Substitutions in a nanobody designed against phosphoheptose isomerase

The target is phosphoheptose isomerase from Cellvibrionales, possibly one domain of it: MKKIVLSHFNQSVQAKEISAPILAPQIVSAGQKVVEQLLKGYKVLSCGNGLAGYMANIITEALLLQYELERPGLPAICLNESGILTSICHRDGKSQLFSKQISALGQSGDLLIIFSSGTNPSNLVQAIQAAHDKSMEIIALTGKGDTDLSALLNNEDIELRIEHNDVHQISELQMLSVFCLCELIDKQLFGGES

The starting nanobody, numbered sequentially rather than by an antibody scheme, is: QVQLVESGGGLVQAGGSLRLSCAVSGRTSSIWMFGWFRQAPGKEREFVAGINARSGFTYVADSAKGRFTISRDNAKNSVYLQMDSLKPEDTALYYCAALDLRNFPVAVSPENYNYWGQGTQVTVSS

Predicted complex (target, then binder):
């Protein structure tokens, strides 16, 4: 039983070592993009399915309230409110869970942050399309299997791609990426201590 | 009260350089951002560059990216705009401005800035 636990720790270390040199420059670019859009008066929309939806909630809460240092709330909305999702599913279908909200809430210059666990979900495909139709920009945190999402991204969009198939390893790296983003955003906007 | 006094404007040929200075005096502890704005005749005041008063992080408007640099010297209590590769379309009255921290304000919007200098003229001839 101890061997199973140590194996998970070893897999996590290896995934981080492989991903760090690829993700670090993209995380820096994503942090800069969030800062730029916020300074211009735009807002962040976020979404993801299941486990990835919790990542969307985490970054939204960190922006709205704070990450570590007390500071003014930053404009962010997570599109995973359960009453809204069940209503959209009933009325319009599950593929439109996020795109319906983006079409109503998104404005030119707003930023969409999506989280995907490598499953190439059709509701995130439609989210990307709806965001582009609104002239929004996209930061996409993806896994290896998200080839359709990756193919839809424009040159202005940023992909934080995790070359891994295991949903739990992808989720750990996405959470680490969110913490890095939150620190970079706060440092740039408010001069937080490093 | 914060006071801002710009200097360093003038006439320069296209491709030339100018350095604008903004002397900052008064009580600056609440200042979140310093910014440079410009206003060409018949146009609205537009954002050029900003510097965070605490972190020192900067950003520059797309029209000036790669050509203009904003900086601050805390010892001299001054904010600078280095303008390189100047073009005739850079001709404008340049303003230094300061923004108090409160609810998160839109830094590129001139209406959010609390303090303004009187401006310094930059004229770029071809």
């Amino acid at each position: 039983m101890k061997k199973i636990v140590l194996s998970h720790f070893n897999q996590s270390v290896q995934a981080k070592e492989i991903s760090a040199p690829i993700l670090a420059p993209q995380i820096v670019s994503a942090g800069q993009k969030v800062v730029e859009q916020l300074l211009k008066g735009y807002k962040v929309l976020s979404c993801g399915n299941g486990l990835a939806g919790y990542m969307a909630n985490i970054i939204t809460e960190a922006l709205l309230l704070q990450y570590e240092l007390e500071r003014p709330g930053l404009p962010a909305i997570c599109l995973n409110e359960s009453g809204i999702l069940t209503s959209i599913c009933h009325r319009d279908g599950k593929s439109q869970l996020f795109s319906k909200q983006i079409s109503a809430l998104g404005q030119s210059g707003d930023l969409l942050i999506i989280f995907s666990s490598g499953t190439n979900p059709s509701n995130l495909v439609q989210a990307i399309q709806a965001a582009h139709d609104k002239s929004m920009e996209i930061i996409a945190l993806t896994g290896k299997g998200d080839t359709d999402l990756s193919a839809l991204l424009n040159n202005e969009d940023i992909e934080l791609r995790i070359e891994h198939n295991d949903v739990h390893q992808i989720s750990e790296l996405q959470m680490l990426s969110v913490f890095c983003l939150c620190e970079l955003i706060d440092k740039q906007l408010f001069g937080g201590e490093s | 009260q914060v006071q801002l006094v710009e200097s360093g404007g003038g006439l320069v040929q296209a491709g030339g350089s100018l350095r604008l200075s903004c002397a900052v005096s008064g009580r600056t502890s609440s200042i979140w951002m310093f910014g440079w704005f410009r206003q060409a005749p018949g146009k609205e005041r537009e954002f050029v560059a900003g510097i965070n008063a605490r972190s020192g992080f900067t950003y520059v408007a797309d029209s000036a990216k790669g050509r203009f640099t904003i900086s601050r010297d805390n010892a001299k209590n001054s904010v600078y705009l280095q303008m390189d590769s100047l073009k005739p379309e850079d001709t404008a009255l340049y303003y230094c401005a300061a923004l108090d921290l409160r609810n998160f304000p839109v830094a590129v919007s001139p209406e959010n800035y609390n303090y303004w200098g009187q401006g310094t003229q930059v004229t770029v001839s071809s």

All structures and outcomes here are computed predictions that have not been tested by experiment.

1. If we introduce F57I into the nanobody, the prediction is much looser binding. F57, in CDR2, rests against the target's Q188, whereas the mutant cannot be placed on the target with any confidence. A flat ring may cover this surface better than a branched side chain, but there are no reliable new contacts to compare. We keep F57.

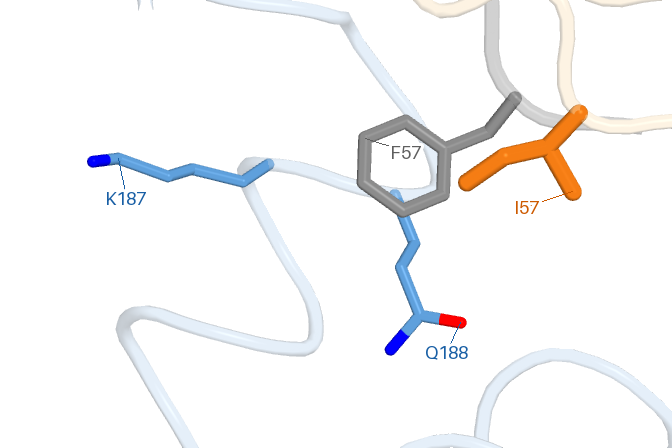
F57I near the target's K187 and Q188, with the old side chain in gray, the new one in orange and target residues in blue. Dashes in these pictures mark polar contacts in a single prediction; the text goes by what most predictions agree on, which may be fewer bonds.

2. In the presence of L101Y, predicted binding appears diminished. Leucine and tyrosine at this CDR3 position both lie against the target's P72 and F190, and the mutant even adds a salt bridge between the nanobody's D62 and the target's K40. The contacts do not explain the loss, though this nonpolar patch may fit leucine better than a bulky ring with a hydroxyl. L101 stays.

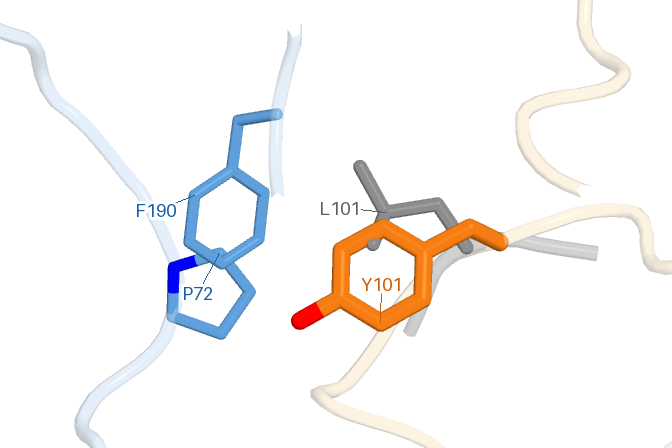
L101Y beside the target's P72 and F190.

3. The model estimates that R54K boosts binding. In CDR2, arginine grazes the target's F190, G191 and E193, while lysine grazes G191, G192 and E193. Both are positively charged and both touch this end of the target chain only lightly, so the reason for the gain is unclear. This mutant becomes the parent sequence, the design that further substitutions build on and are compared with.

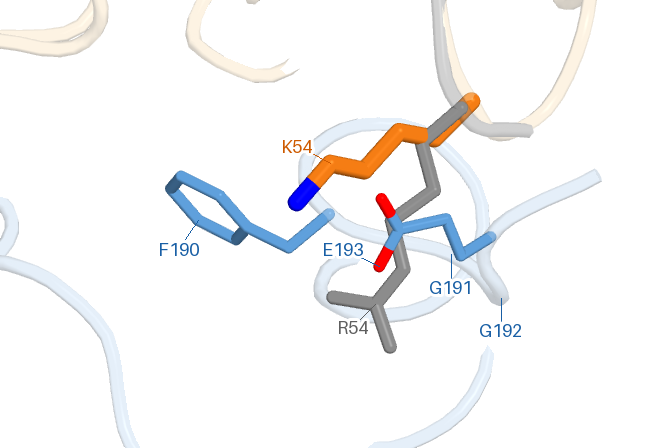
R54K alongside target residues F190, G191, G192 and E193.

4. With N103R, we can expect looser binding. Asparagine at this CDR3 position only brushes the target's P72, and arginine does the same, bringing a charge that finds no partner on the target. Elsewhere, K65 in the nanobody framework gains a salt bridge with the target's E36. Neither observation clearly accounts for the decline, and the parent sequence keeps N103.

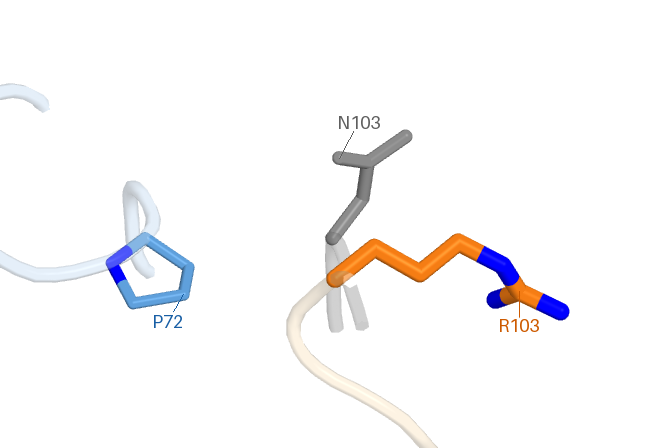
N103R next to the target's P72.

5. When F34Y and N52I are present together, predicted binding appears greatly enhanced. Position 34, in CDR1, has no lasting contact with the target as either residue. In CDR2, N52 gives up a hydrogen bond to the backbone of the target's L189, and I52 nestles against that leucine instead. Hydrophobic contact is a plausible source of the gain, although this mutant alone cannot divide the credit. Both substitutions enter the parent sequence.

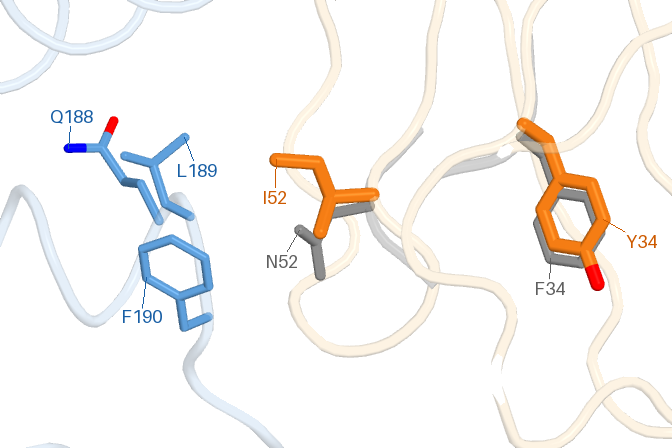
N52I and F34Y, with the target's Q188, L189 and F190.

6. By the model's estimate, A107W sharply diminishes binding. A107, in CDR3, sits snugly against the target's L39, and their backbones share a hydrogen bond. Tryptophan loses that bond and keeps only a glancing contact, while the nanobody's Y59 comes away from the target's E36. Backbone pairing requires a close approach, which so large a side chain probably prevents. We keep A107.

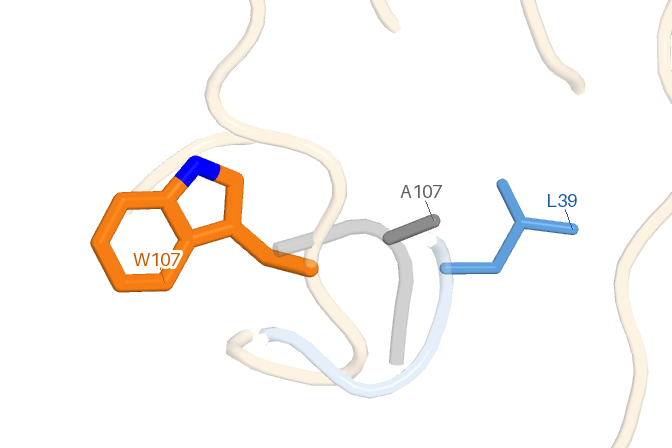
A107W beside the target's L39.

7. If we introduce W32Y, what the model shows is looser binding. W32, in CDR1, reaches both L39 and F190 on the target and hydrogen-bonds to the backbone of L189. Tyrosine preserves the hydrogen bond and the F190 contact but loses L39. The larger ring system of tryptophan seems necessary to span these hydrophobic residues, and W32 remains.

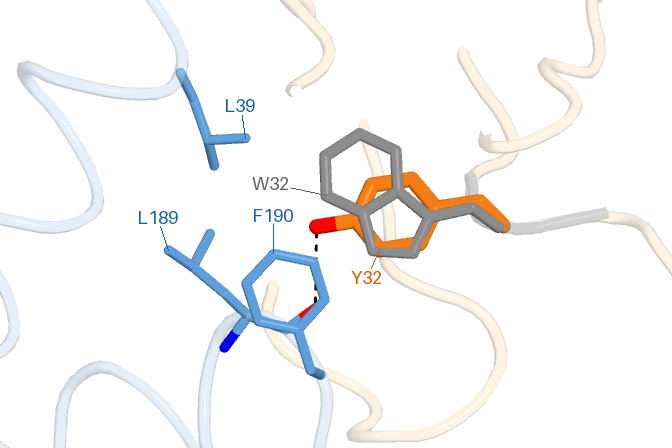
W32Y among the target's L39, L189 and F190.

8. With the reversion I52N, modelled binding appears greatly diminished. Asparagine recovers its hydrogen bond to the backbone of the target's L189 at the expense of isoleucine's hydrophobic contact. The nanobody's K54 also loses its close fit against the target's G191 and G192, although V106 gains contact with the target's K40. Because Y34 is still present, this mutant isolates position 52 and suggests that the nonpolar contact is worth more than the hydrogen bond. I52 stays.

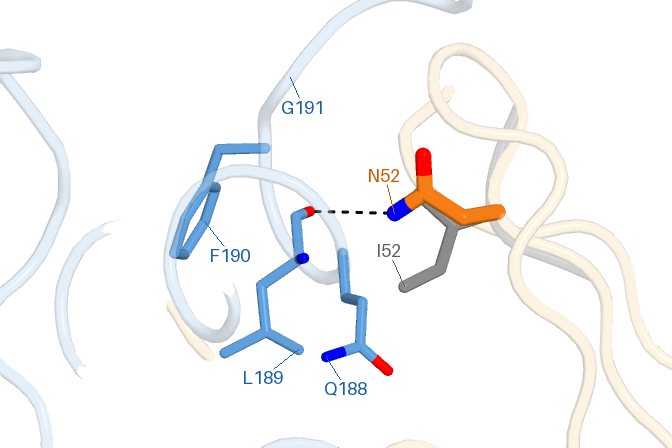
I52N with the target's Q188, L189, F190 and G191.

9. The model estimates that I52A weakens binding by a wide margin. Alanine only skims the target's Q188 and L189. Nearby, the nanobody's S55 loses its packing against Q188, while Y59 picks up contact with the target's L39. Taken with the asparagine result, this suggests that position 52 needs a side chain both nonpolar and large enough to reach L189. The parent sequence is unchanged.

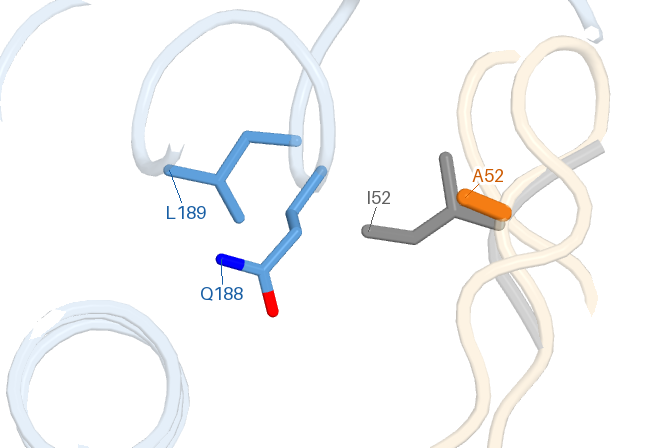
I52A near the target's Q188 and L189.

10. Introduce K54D, and the prediction is steady binding. Lysine in the current parent sequence lies along the target's G191 and G192, while aspartate makes only slight contact with F190 and G191. Reversing the charge has little effect, so a positive charge does not seem essential here. With no clear gain, we keep K54.

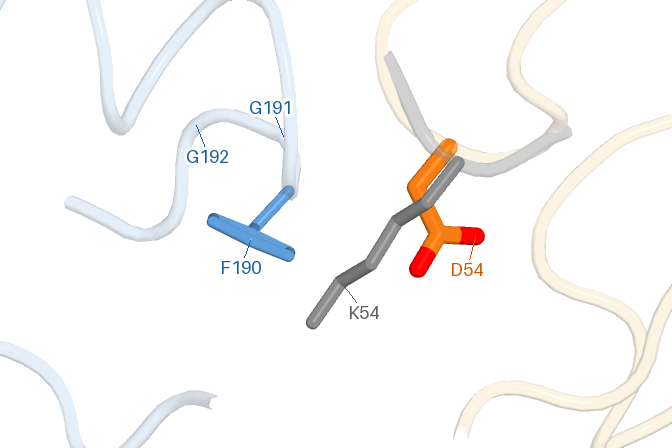
K54D beside the target's F190, G191 and G192.

11. In the presence of D100I, predicted binding appears enhanced. Neither residue at this CDR3 position is in stable contact with the target, so the contacts offer no explanation. Replacing a charge with a hydrophobic side chain might help settle the loop that carries the nanobody's L101 and F104, but that is conjecture. I100 joins the parent sequence.

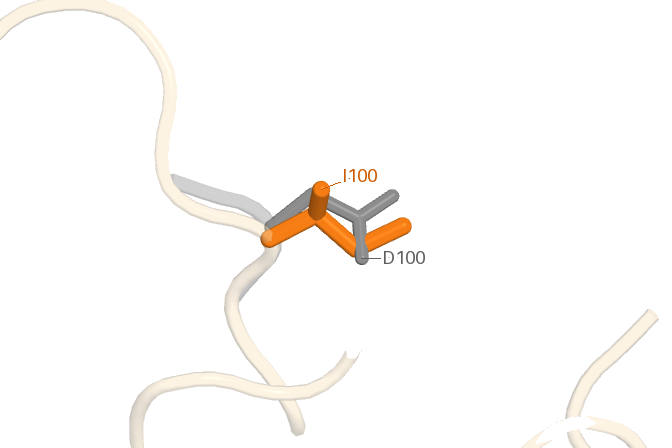
D100I, with no target residue close enough to be drawn.

12. The model estimates that L101I and P105M together greatly diminish binding. In CDR3, I101 still meets the target's P72 but loses F190, and M105 gives up proline's light touch on the target's L38 and L39. Further off, the nanobody's M33 leaves L39, and Y59 loses both its contact with the target's E36 and its hydrogen bond to K40. Isoleucine branches closer to the backbone than leucine, and removing proline makes a loop more flexible, so either could disturb the fit. We adopt neither.

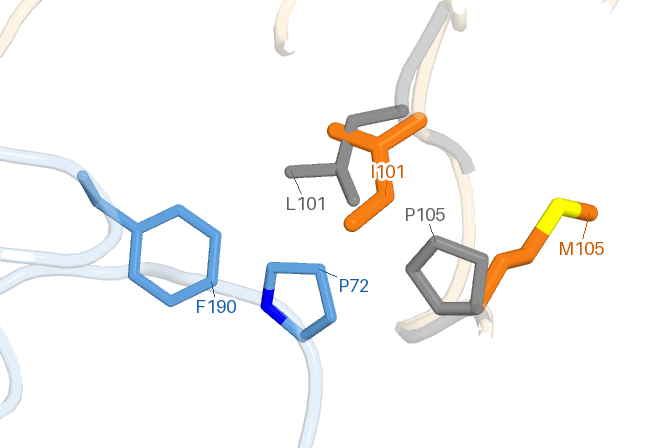
L101I and P105M, with the target's P72 and F190.

13. If we introduce K54H and F57H, we should expect looser binding. Both are in CDR2, where H54 only brushes the target's F190, G191 and G192. F57 in this parent sequence covers the target's Q32, V35, L39 and Q188, while histidine keeps V35 and Q188 and adds a hydrogen bond to the latter. The nanobody's M33 also loses L39, and its K65 forms a salt bridge with the target's E36 as its D62 comes unfavorably close to that same negative charge. Since position 54 tolerates aspartate, the smaller, more polar ring at 57 is the likelier cause, though the two are not tested apart. Neither is kept.

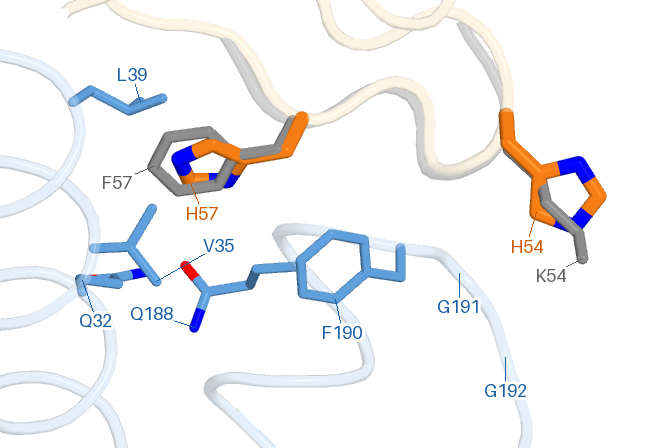
F57H and K54H, with the target's Q32, V35, L39, Q188, F190, G191 and G192.

14. With Y59E and V108L in place, modelled binding appears diminished. Y59, in CDR2, leans on the target's E36 and K40 and hydrogen-bonds to K40. Glutamate makes a salt bridge with K40 but also puts a negative charge beside E36. In CDR3, L108 retains valine's contact with K40 but loses the backbone hydrogen bond to the target's L39. Either the repulsion or the missing bond could be responsible, and the parent sequence keeps Y59 and V108.

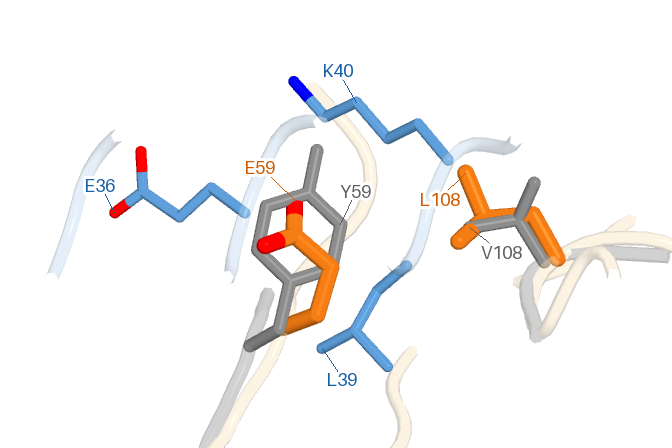
Y59E and V108L near the target's E36, L39 and K40.

15. According to the model, S55L cuts binding substantially. S55, in CDR2, tucks against the target's Q188 and hydrogen-bonds to its backbone, while its own backbone pairs with that of the target's G191. Leucine touches K187 and G191 but makes neither bond. The nanobody's K54 also slips off G191 and G192, and M33 off the target's L39. This spot appears to need a small polar residue, so S55 stays.

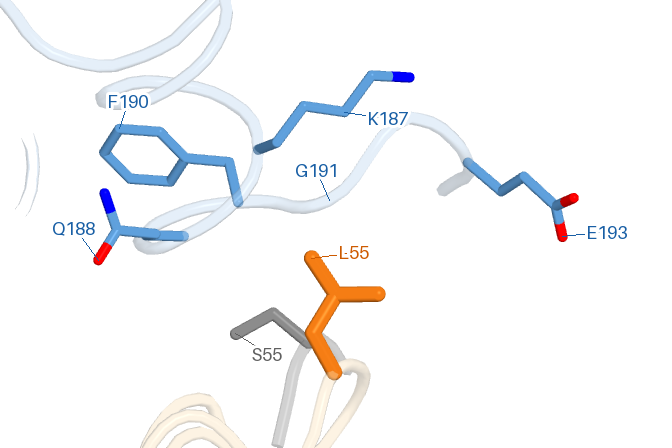
S55L with the target's K187, Q188, F190, G191 and E193.

16. If we introduce V106I, the model shows steady binding. Both side chains at this CDR3 position rest against the target's G41, and the nanobody's M33 loses contact with the target's L39 at no evident overall cost. There seems to be room for an extra carbon but no benefit from it, so we keep V106.

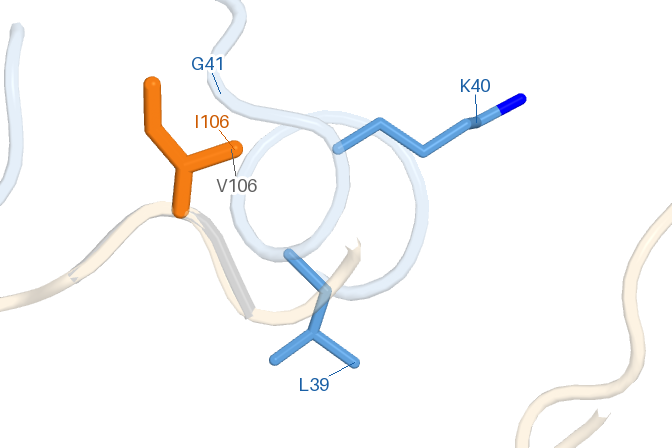
V106I beside the target's L39, K40 and G41.

The best design is the parent sequence from mutant 11, which carries F34Y, N52I, R54K and D100I. It has a confidently modelled interface and is predicted to bind far better than the starting nanobody.

Its sequence is: QVQLVESGGGLVQAGGSLRLSCAVSGRTSSIWMYGWFRQAPGKEREFVAGIIAKSGFTYVADSAKGRFTISRDNAKNSVYLQMDSLKPEDTALYYCAALILRNFPVAVSPENYNYWGQGTQVTVSS

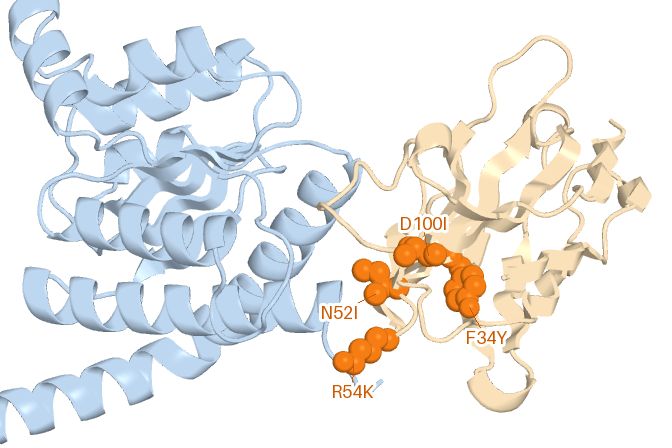
The final complex, with the target in pale blue, the nanobody in pale orange and side chains that differ from the start as orange spheres.

For this target, the predictions favor hydrophobic cover over the patch formed by L38, L39, P72, L74, L189 and F190. On the nanobody, that means tryptophan at 32 to span L39 and F190, a sizeable nonpolar residue such as isoleucine at 52 against L189, leucine at 101 against P72 and F190, and phenylalanine at 57 across V35, L39 and Q188. F104 also lies on this patch, although no mutant tests it.

Around the patch, the predictions favor close contact with the target's backbone. A small, polar S55 bonds to Q188 and G191, and a small A107 pairs with L39, as does V108. The neutral Y59 contacts both of the target's oppositely charged E36 and K40. Positions 54 and 106 allow some variation, and isoleucine is preferred to aspartate at 100 despite making no steady contact.

The changes to avoid are bulk at 55 or 107, a tyrosine at 101, an arginine at 103, and smaller side chains at 32, 52 or 57. A new salt bridge is no guarantee of progress either, since several mutants gain one and are still predicted to bind less well.